Interviewer: The starting design is a nanobody against an HTH araC/xylS-type domain-containing protein from Caulobacter.

Target: MRDRGWSGRLWLGRDWWGFEGASGDSRTHGHLCAQVVAGLNGPVRVETEQGLVEAAVIAIAPGVRHRLLASESLRAVYPRPLGRLARRWNVGGWATPVAAAPTEWTTVLTSERLDEALDAEAALGEAETIDPRLRTVLDALDGDLDLAELAGRVGLSPARLRALALAELAAPLSHWRLWLRLETAMLSVRAGESLAAAAAEAGFVDQSHLNRAMRRFFGVTPLTALQLMGER

Nanobody: EVQLVESGGGLVQPGGSLRLSCAASDYDIGFKRMGWYRQAPGKGREFVAAIKWGGKTYYADSVKGRFTISRDNSKNTVYLQMNSLRAEDTAVYYCAARASIIFGEFYWGQGTQVTVSS

A model of the two together, with the target as the first chain:
């Protein structure tokens, strides 16, 4: 099933996910990634609990509930959590949940070659440093072991692991697990797996389950994303 | 720098067997998804098999029952045992690993040629 109103280009960068094109009028619910949205033919509009924000470029903090209103021409950038771009843009330190972005980001977001501009911006940053035991857990989190098994393997109780994750990652490991499984599935599809195989490997019940998760986090289905990435 | 080095390819007759190895350096495979992919001349890359940290394995339909992926963490090596080989299995075989959580990418080896011909 295709997403209504979405068309354009989507790709996975080393430090970011990017979209350029038309977006549908659909709600995006809580996700790990920050989102930075730029209008190419006028301002973008984001509804929040506090009202409408309208600007040339809007920054949306991780986990913030919002609705991106439909646009004929926009760019959306999702800095990878813990990655170089997220650190460069100080995502964890944003004081306002939804706000017009700093004016210097407008230059990056309106660049002729967005991918090159984002890679250059990311290169100015450093990846986040986290507890090595937590990094080990995250590197295995898209697998099949439950959190109690993972905690034991790094010398922690499950309660201690959960506390560590909340302290350093600002989100439960269950949210991180879903995000990492989605990302691994999309990397696998790009690498040549069928969509059905990627869904099964990632632990989704079926392709419809994967599609719903992708729509929740990114507003597009994996099939739509694959079609859009084909032009990268 | 992370490197994945495939070996064990070669020329084999139909019905024969080969065992591919993928040795990792500067990269601990013990907590990672590891996979095998292949690319025949003039075709896109296709999935062959994957193994996750918990040991669960996944196979493309075309190789189920004939190929087995495994790993030996003490040797930091992933294997692909290929039995009952067919002409259609002729391809360059690549090992791939999920990169660190920090980067959204796979690491790839250089590939090893498998040729099934009488």
């Amino acid at each position: 099933m295709r997403d209504r109103g979405w068309s354009g280009r989507l790709w996975l960068g080393r430090d970011w996910w990017g979209f350029e094109g038309a977006s549908g009028d659909s709600r995006t619910h809580g996700h790990l990634c920050a989102q930075v949205v730029a209008g190419l033919n006028g301002p973008v509009r984001v509804e929040t609990e506090q009202g409408l924000v309208e600007a040339a470029v809007i920054a949306i903090a991780p986990g913030v509930r919002h609705r991106l209103l439909a646009s004929e021409s926009l760019r959306a950038v999702y800095p990878r959590p813990l990655g170089r771009l997220a650190r460069r843009w100080n995502v964890g330190g944003w004081a306002t949940p939804v706000a017009a972005a700093p004016t210097e980001w407008t230059t990056v977001l309106t660049s002729e070659r967005l991918d090159e501009a984002l890679d250059a911006e990311a290169a100015l940053g450093e990846a986040e440093t986290i507890d090595p035991r937590l990094r080990t857990v995250l590197d295995a989190l898209d697998g099949d072991l439950d959190l109690a098994e993972l905690a034991g393997r790094v010398g922690l109780s499950p309660a201690r692991l959960r506390a560590l994750a909340l302290a350093e990652l600002a989100a439960p490991l269950s949210h991180w697990r879903l995000w990492l499984r989605l990302e691994t599935a999309m990397l696998s599809v790009r690498a040549g797996e069928s969509l059905a195989a990627a869904a099964a490997e990632a632990g989704f019940v079926d392709q419809s389950h994967l599609n719903r998760a992708m729509r929740r986090f990114f507003g597009v289905t994996p099939l739509t994303a694959l079609q859009l990435m084909g032009e990268r | 720098e992370v490197q994945l080095v495939e070996s064990g390819g070669g020329l084999v007759q139909p019905g024969g067997s080969l065992r591919l190895s993928c040795a990792a350096s500067d990269y601990d495979i013990g907590f990672k998804r590891m996979g095998w992919y292949r690319q025949a001349p003039g075709k896109g890359r296709e999935f062959v098999a994957a193994i996750k940290w918990g040991g669960k394995t996944y196979y493309a339909d075309s190789v189920k029952g004939r190929f087995t992926i495994s790993r030996d963490n003490s040797k930091n090596t992933v294997y692909l045992q290929m039995n009952s080989l067919r002409a259609e299995d002729t391809a360059v075989y690549y090992c791939a690993a999920r990169a660190s959580i920090i980067f959204g990418e796979f690491y790839w080896g250089q590939g090893t040629q498998v040729t099934v011909s009488s």

How does it sit?

Designer: Numbering each chain sequentially, CDR3 lies between target Arg14, Arg80 and the helices carrying Asp139 and Leu187. CDR1 and CDR2 face a largely acidic surface, and framework residues cover target Ala191 and Glu193. These structures and all binding effects are computed, not measured.

Interviewer: In CDR3, binder Arg98 forms a salt bridge with target Glu183, hydrogen-bonds to Thr184 and rests against Leu187, close to the like-charged Arg80. Does Arg98Phe hurt or help binding?

Designer: It hurts predicted binding badly, leaving no reliable pose. Phenylalanine can make neither the salt bridge nor the hydrogen bond, which probably outweighs any relief of repulsion.

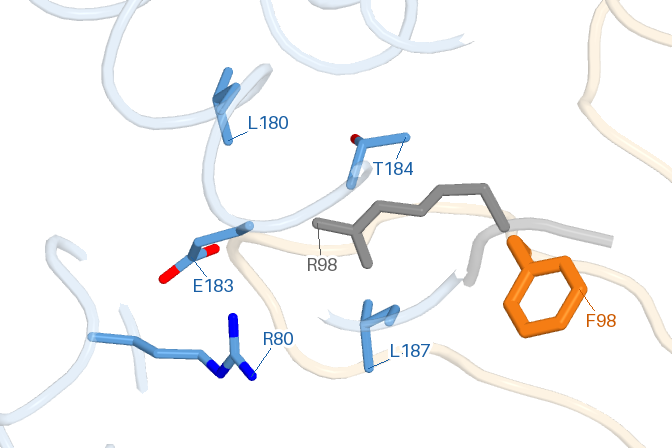
Arg98Phe, with the old side chain gray, the new one orange, and target Arg80, Glu183, Thr184 and Leu187 blue. Each close-up shows one of several predicted models, with close polar atoms joined by dashes; only those that persist from model to model count as bonds in the text.

Interviewer: Should I expect Arg98Leu, at the same site, to leave binding intact or change it?

Designer: Expect a large change for the worse, with the nanobody's placement uncertain. Leucine might suit target Leu187, but hydrophobic contact alone seems insufficient.

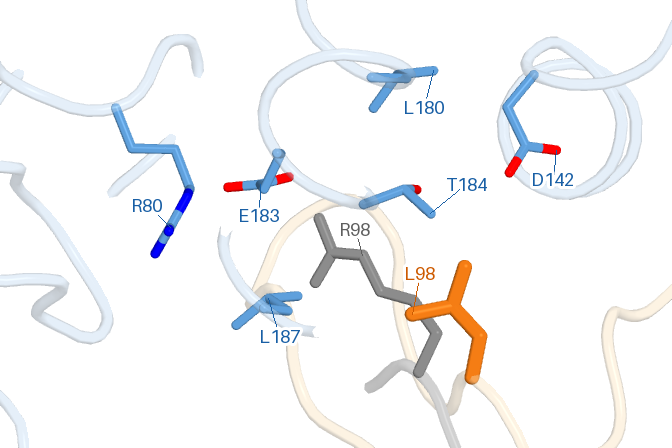
Arg98Leu among target Arg80, Asp142, Glu183, Thr184 and Leu187.

Interviewer: Gain, loss or no change from replacing that arginine with a beta-branched residue, Arg98Ile?

Designer: A large predicted loss, without a trustworthy complex. Different branching presumably does nothing for target Glu183, which still lacks its partner.

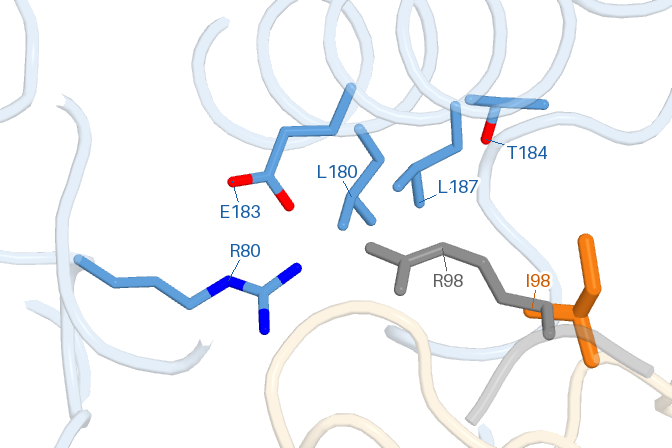
Arg98Ile beside target Leu180, Glu183, Thr184 and Leu187.

Interviewer: In CDR1, binder Arg33 forms salt bridges with target Glu193 and Glu201. Does Arg33Lys make a better binder?

Designer: No, a far worse one in the prediction, with no settled pose. The charge survives, so I infer that spanning those glutamates takes arginine's reach and broad guanidinium group.

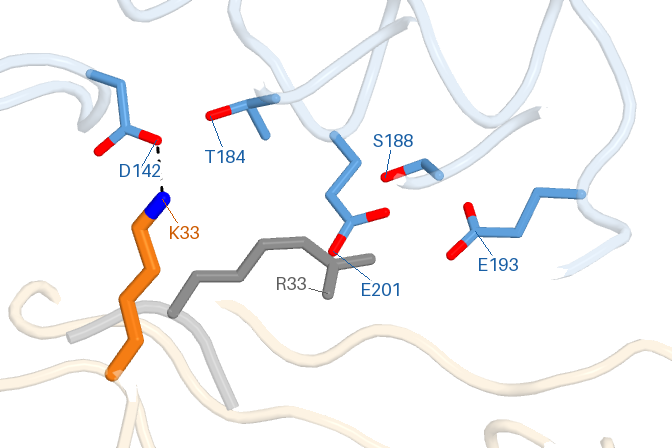
Arg33Lys with target Ser188, Glu193 and Glu201.

Interviewer: Does Arg33Asn, facing the same glutamates, hurt or help?

Designer: It hurts modelled binding severely, and no dependable contacts emerge. Asparagine can donate hydrogen bonds, but it is neutral and probably too short.

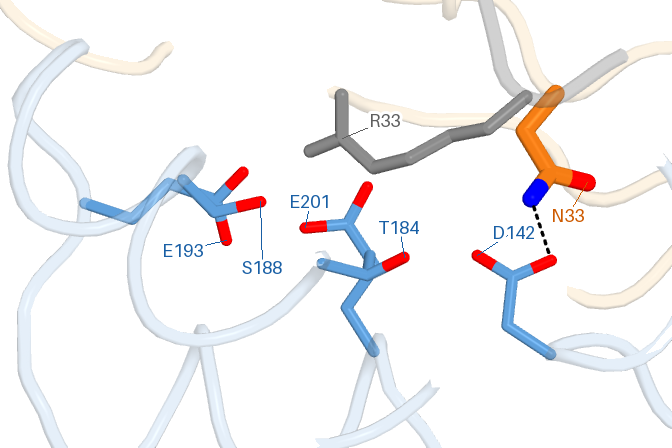
Arg33Asn near target Ser188, Glu193 and Glu201.

Interviewer: Next door, binder Lys32 lies against target Asp139 in a salt bridge. Should I expect Lys32Leu to leave binding intact?

Designer: No, expect it to become much worse. The pose is unresolved, but a hydrophobic side chain would plausibly be a poor neighbour for that carboxylate.

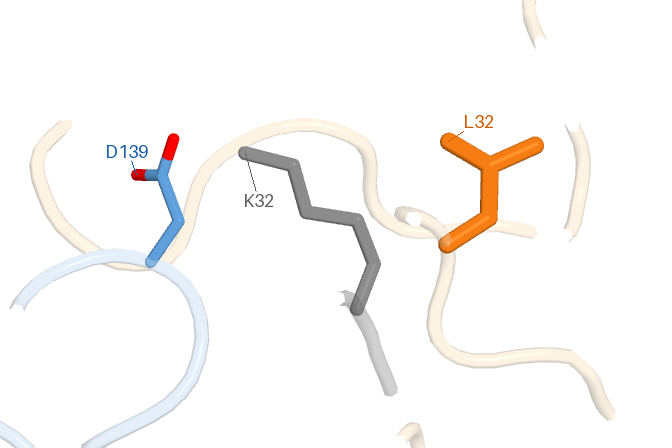
Lys32Leu beside target Asp139.

Interviewer: Back at binder Arg33 and its glutamate partners, is Arg33Gln a gain, a loss or no change?

Designer: A heavy computed loss, with no convincing placement. Glutamine reaches farther than asparagine, yet apparently cannot stand in for a charged guanidinium.

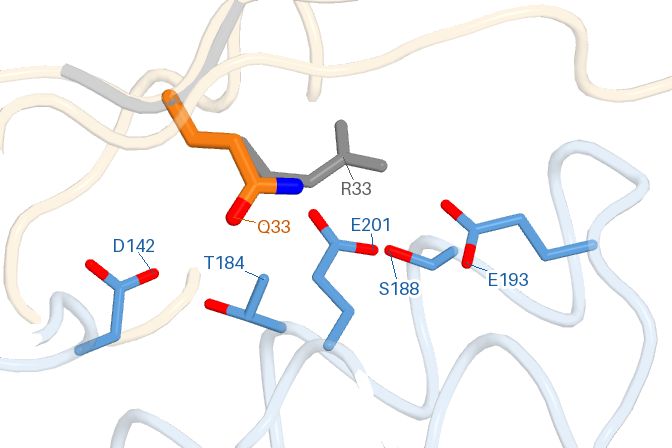
Arg33Gln laid onto the earlier design's pose, with target Glu193 and Glu201.

Interviewer: Binder Ser100, in CDR3, hydrogen-bonds to target Arg135. Does Ser100Lys improve the binder?

Designer: No, it is predicted to be far worse, and its position is unclear. A long, positive side chain probably meets crowding and repulsion beside that arginine.

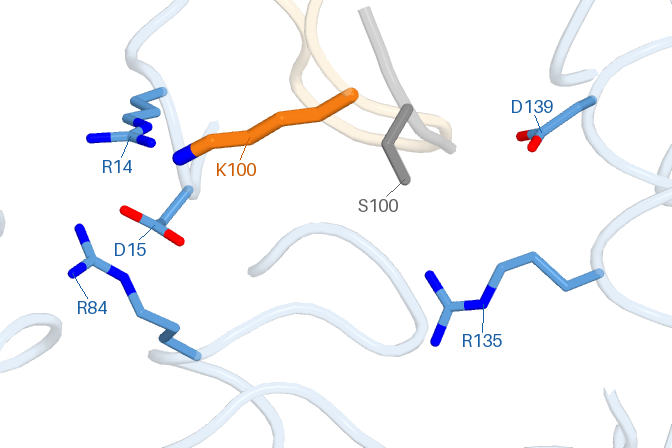
Ser100Lys laid onto the earlier design's pose, with target Arg14, Arg84, Arg135 and Asp139.

Interviewer: Arg33Ile puts a hydrophobic residue where arginine paired with target Glu193 and Glu201. Does it hurt or help?

Designer: It hurts greatly in the prediction, giving no credible pose. Isoleucine likely offers those carboxylates nothing. The starting sequence remains the working design.

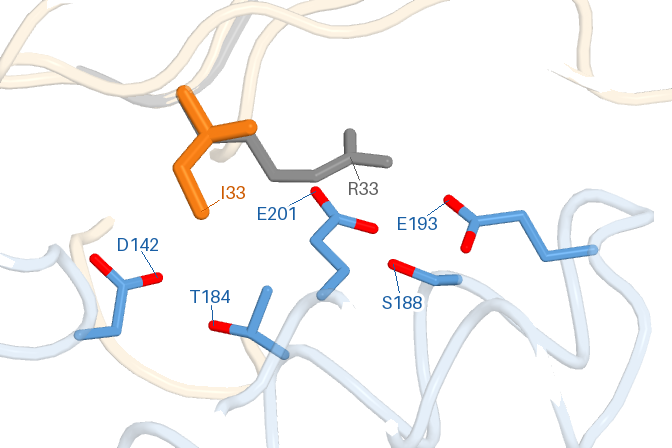
Arg33Ile laid onto the earlier design's pose, with target Ser188, Glu193 and Glu201.

Interviewer: In CDR2, binder Tyr58 leans on target Glu201. Should I expect Tyr58Trp to leave binding intact or change it?

Designer: Expect it to stay about intact. Tryptophan touches target Ala200 as well as Glu201. Elsewhere, binder Arg98 gains a salt bridge to target Asp142, while binder Trp53 loses contact with target Ala140. Such shifts may cancel out, and the mutation is not kept.

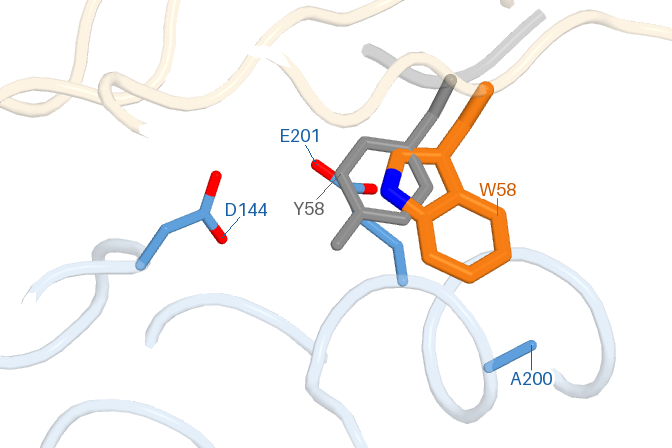
Tyr58Trp with target Asp144, Ala200 and Glu201.

Interviewer: Arg98Asp reverses the charge that paired with target Glu183 and sat near Arg80. Gain, loss or no change?

Designer: A large predicted loss, with no reliable arrangement. Aspartate probably repels target Glu183, and like the hydrophobic replacements, it lacks arginine's long, positive side chain.

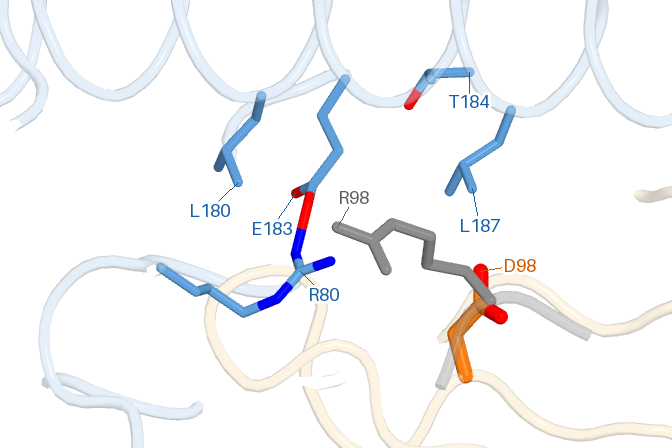
Arg98Asp among target Arg80, Glu183, Thr184 and Leu187.

Interviewer: Binder Ile101, in CDR3, nestles against target Leu138, Asp139 and Leu180, while its backbone hydrogen-bonds to Arg80 and Asp139. Does Ile101Arg make a better binder?

Designer: No, the computed binder is much worse, and cannot be placed with confidence. Positive charge probably fits poorly in a partly hydrophobic site bordered by target arginines.

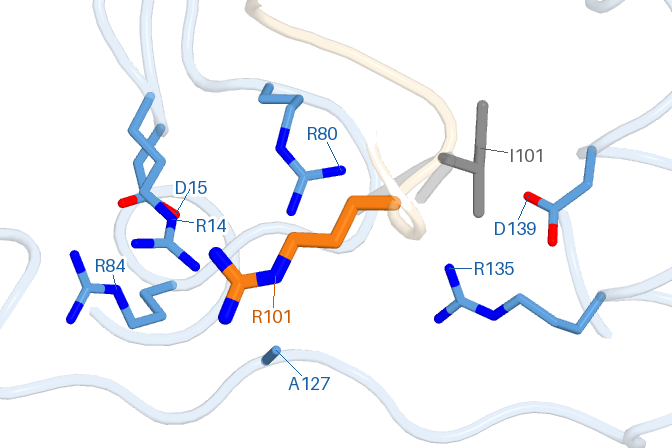
Ile101Arg with target Arg80, Arg84, Arg135 and Asp139.

Interviewer: Does Ile101Tyr, in that same site, hurt or help?

Designer: It helps predicted binding. The backbone hydrogen bonds persist, and tyrosine keeps target Leu138 while trading packing against Asp139 and Leu180 for Leu82, Ile130 and Arg135. A broad, uncharged ring seems to fill the site better. Ile101Tyr enters the working design.

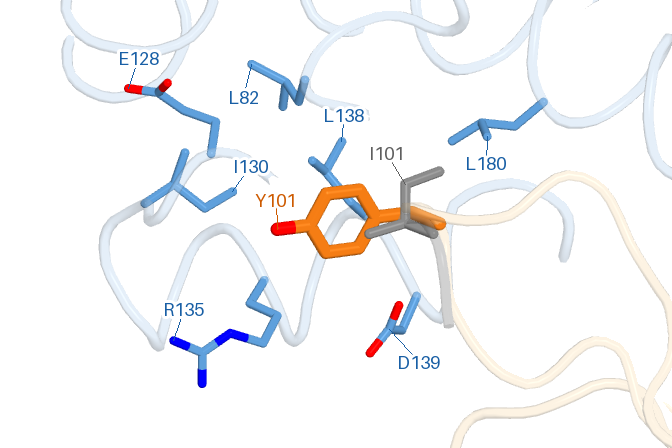
Ile101Tyr among target Leu82, Ile130, Arg135 and Leu138.

Interviewer: Binder Gly54, in CDR2, has no consistent contact with the target. Should I expect Gly54Lys to leave binding intact or change it?

Designer: Expect a change for the better. Lysine forms a salt bridge with target Glu149, lies along Asp144 and Leu145, and hydrogen-bonds with Asp144. Reaching this acidic patch probably explains the gain.

Elsewhere, binder Lys52 loses its hydrogen bond to target Asp142. Binder Lys32 swaps its salt bridge with target Asp139 for a hydrogen bond to that residue's backbone, so the bridge itself seems dispensable here. Gly54Lys is carried forward.

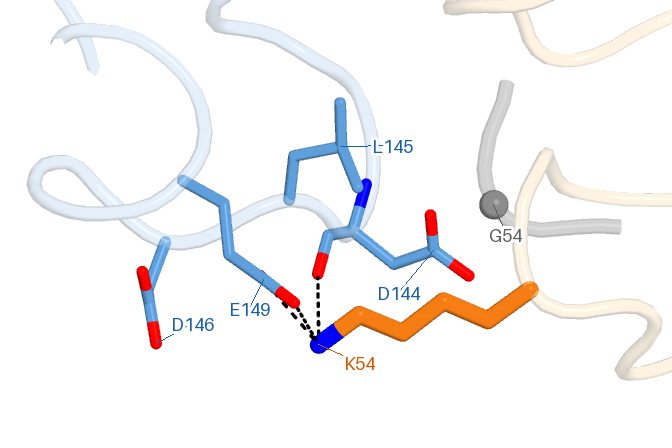
Gly54Lys beside target Asp144, Leu145 and Glu149.

Interviewer: Neighbouring binder Trp53 now rests on target Leu145 and Arg153. Gain, loss or no change from Trp53Asp?

Designer: A predicted gain. Aspartate sits against target Gly143 and Asp144 and hydrogen-bonds to the backbone of Asp144 and Leu145. Those bonds may outweigh the repulsion between the aspartates, especially as binder Lys52 now forms a salt bridge with target Asp144.

Binder Lys54 loses its own backbone's bond to that aspartate, while binder Arg33 gains a hydrogen bond to target Ser188. This variant becomes the working design.

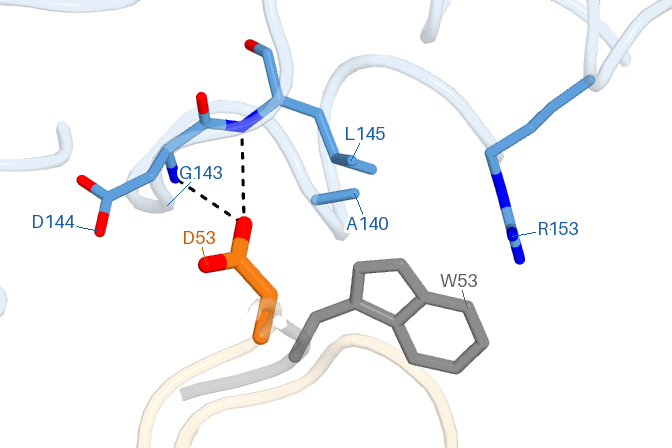
Trp53Asp with target Gly143, Asp144, Leu145 and Arg153.

Interviewer: Binder Glu105, in CDR3, lies against target Arg14 in a salt bridge. Does Glu105Tyr make a better binder?

Designer: No, predicted binding is about the same. Tyrosine still touches target Arg14, and ring packing may offset the lost salt bridge, though other contacts shift too. The working design keeps Glu105.

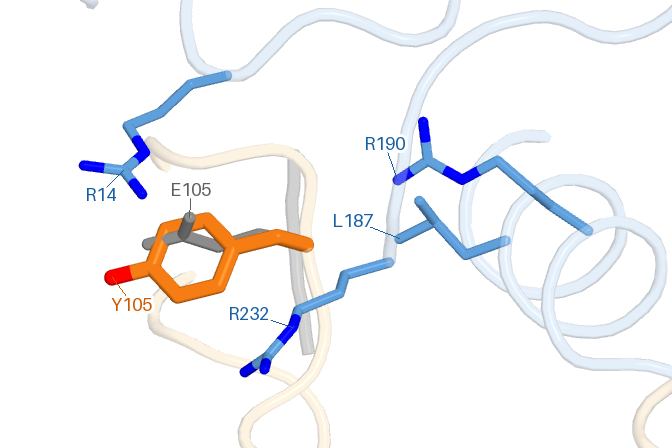
Glu105Tyr with target Arg14, Leu187, Arg190 and Arg232.

Interviewer: Which design is best overall?

Designer: The one carrying Trp53Asp/Gly54Lys/Ile101Tyr, which is predicted to bind far better than the start, with a confidently modelled interface.

Its sequence: EVQLVESGGGLVQPGGSLRLSCAASDYDIGFKRMGWYRQAPGKGREFVAAIKDKGKTYYADSVKGRFTISRDNSKNTVYLQMNSLRAEDTAVYYCAARASYIFGEFYWGQGTQVTVSS

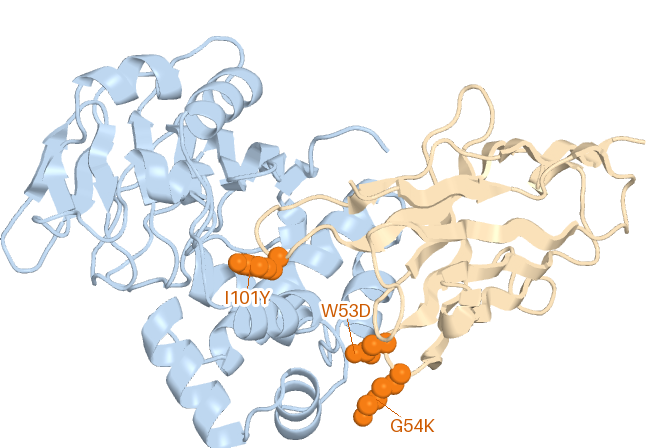
The final complex, with the target pale blue, the binder pale orange and the Trp53Asp/Gly54Lys/Ile101Tyr side chains as orange spheres.

Interviewer: What does this target want from a binder?

Designer: The predictions favor arginine at binder position 33, facing target Glu193 and Glu201, and at position 98, facing target Glu183 and Thr184. They favor an uncharged ring, tyrosine, at position 101, against target Ile130, Arg135 and Leu138. In CDR2, they prefer aspartate at 53 to bond with the target's backbone and lysine at 54 to reach target Glu149, though that aspartate was assessed only with the lysine present. Binder positions 58 and 105 look more tolerant, accepting tryptophan and tyrosine respectively without clear benefit.

They argue against replacing either binder arginine, even with lysine at 33, and against leucine at 32, lysine at 100 or arginine at 101. Positive charge appears useful where it meets the target's carboxylates, and costly when added among the target's own arginines.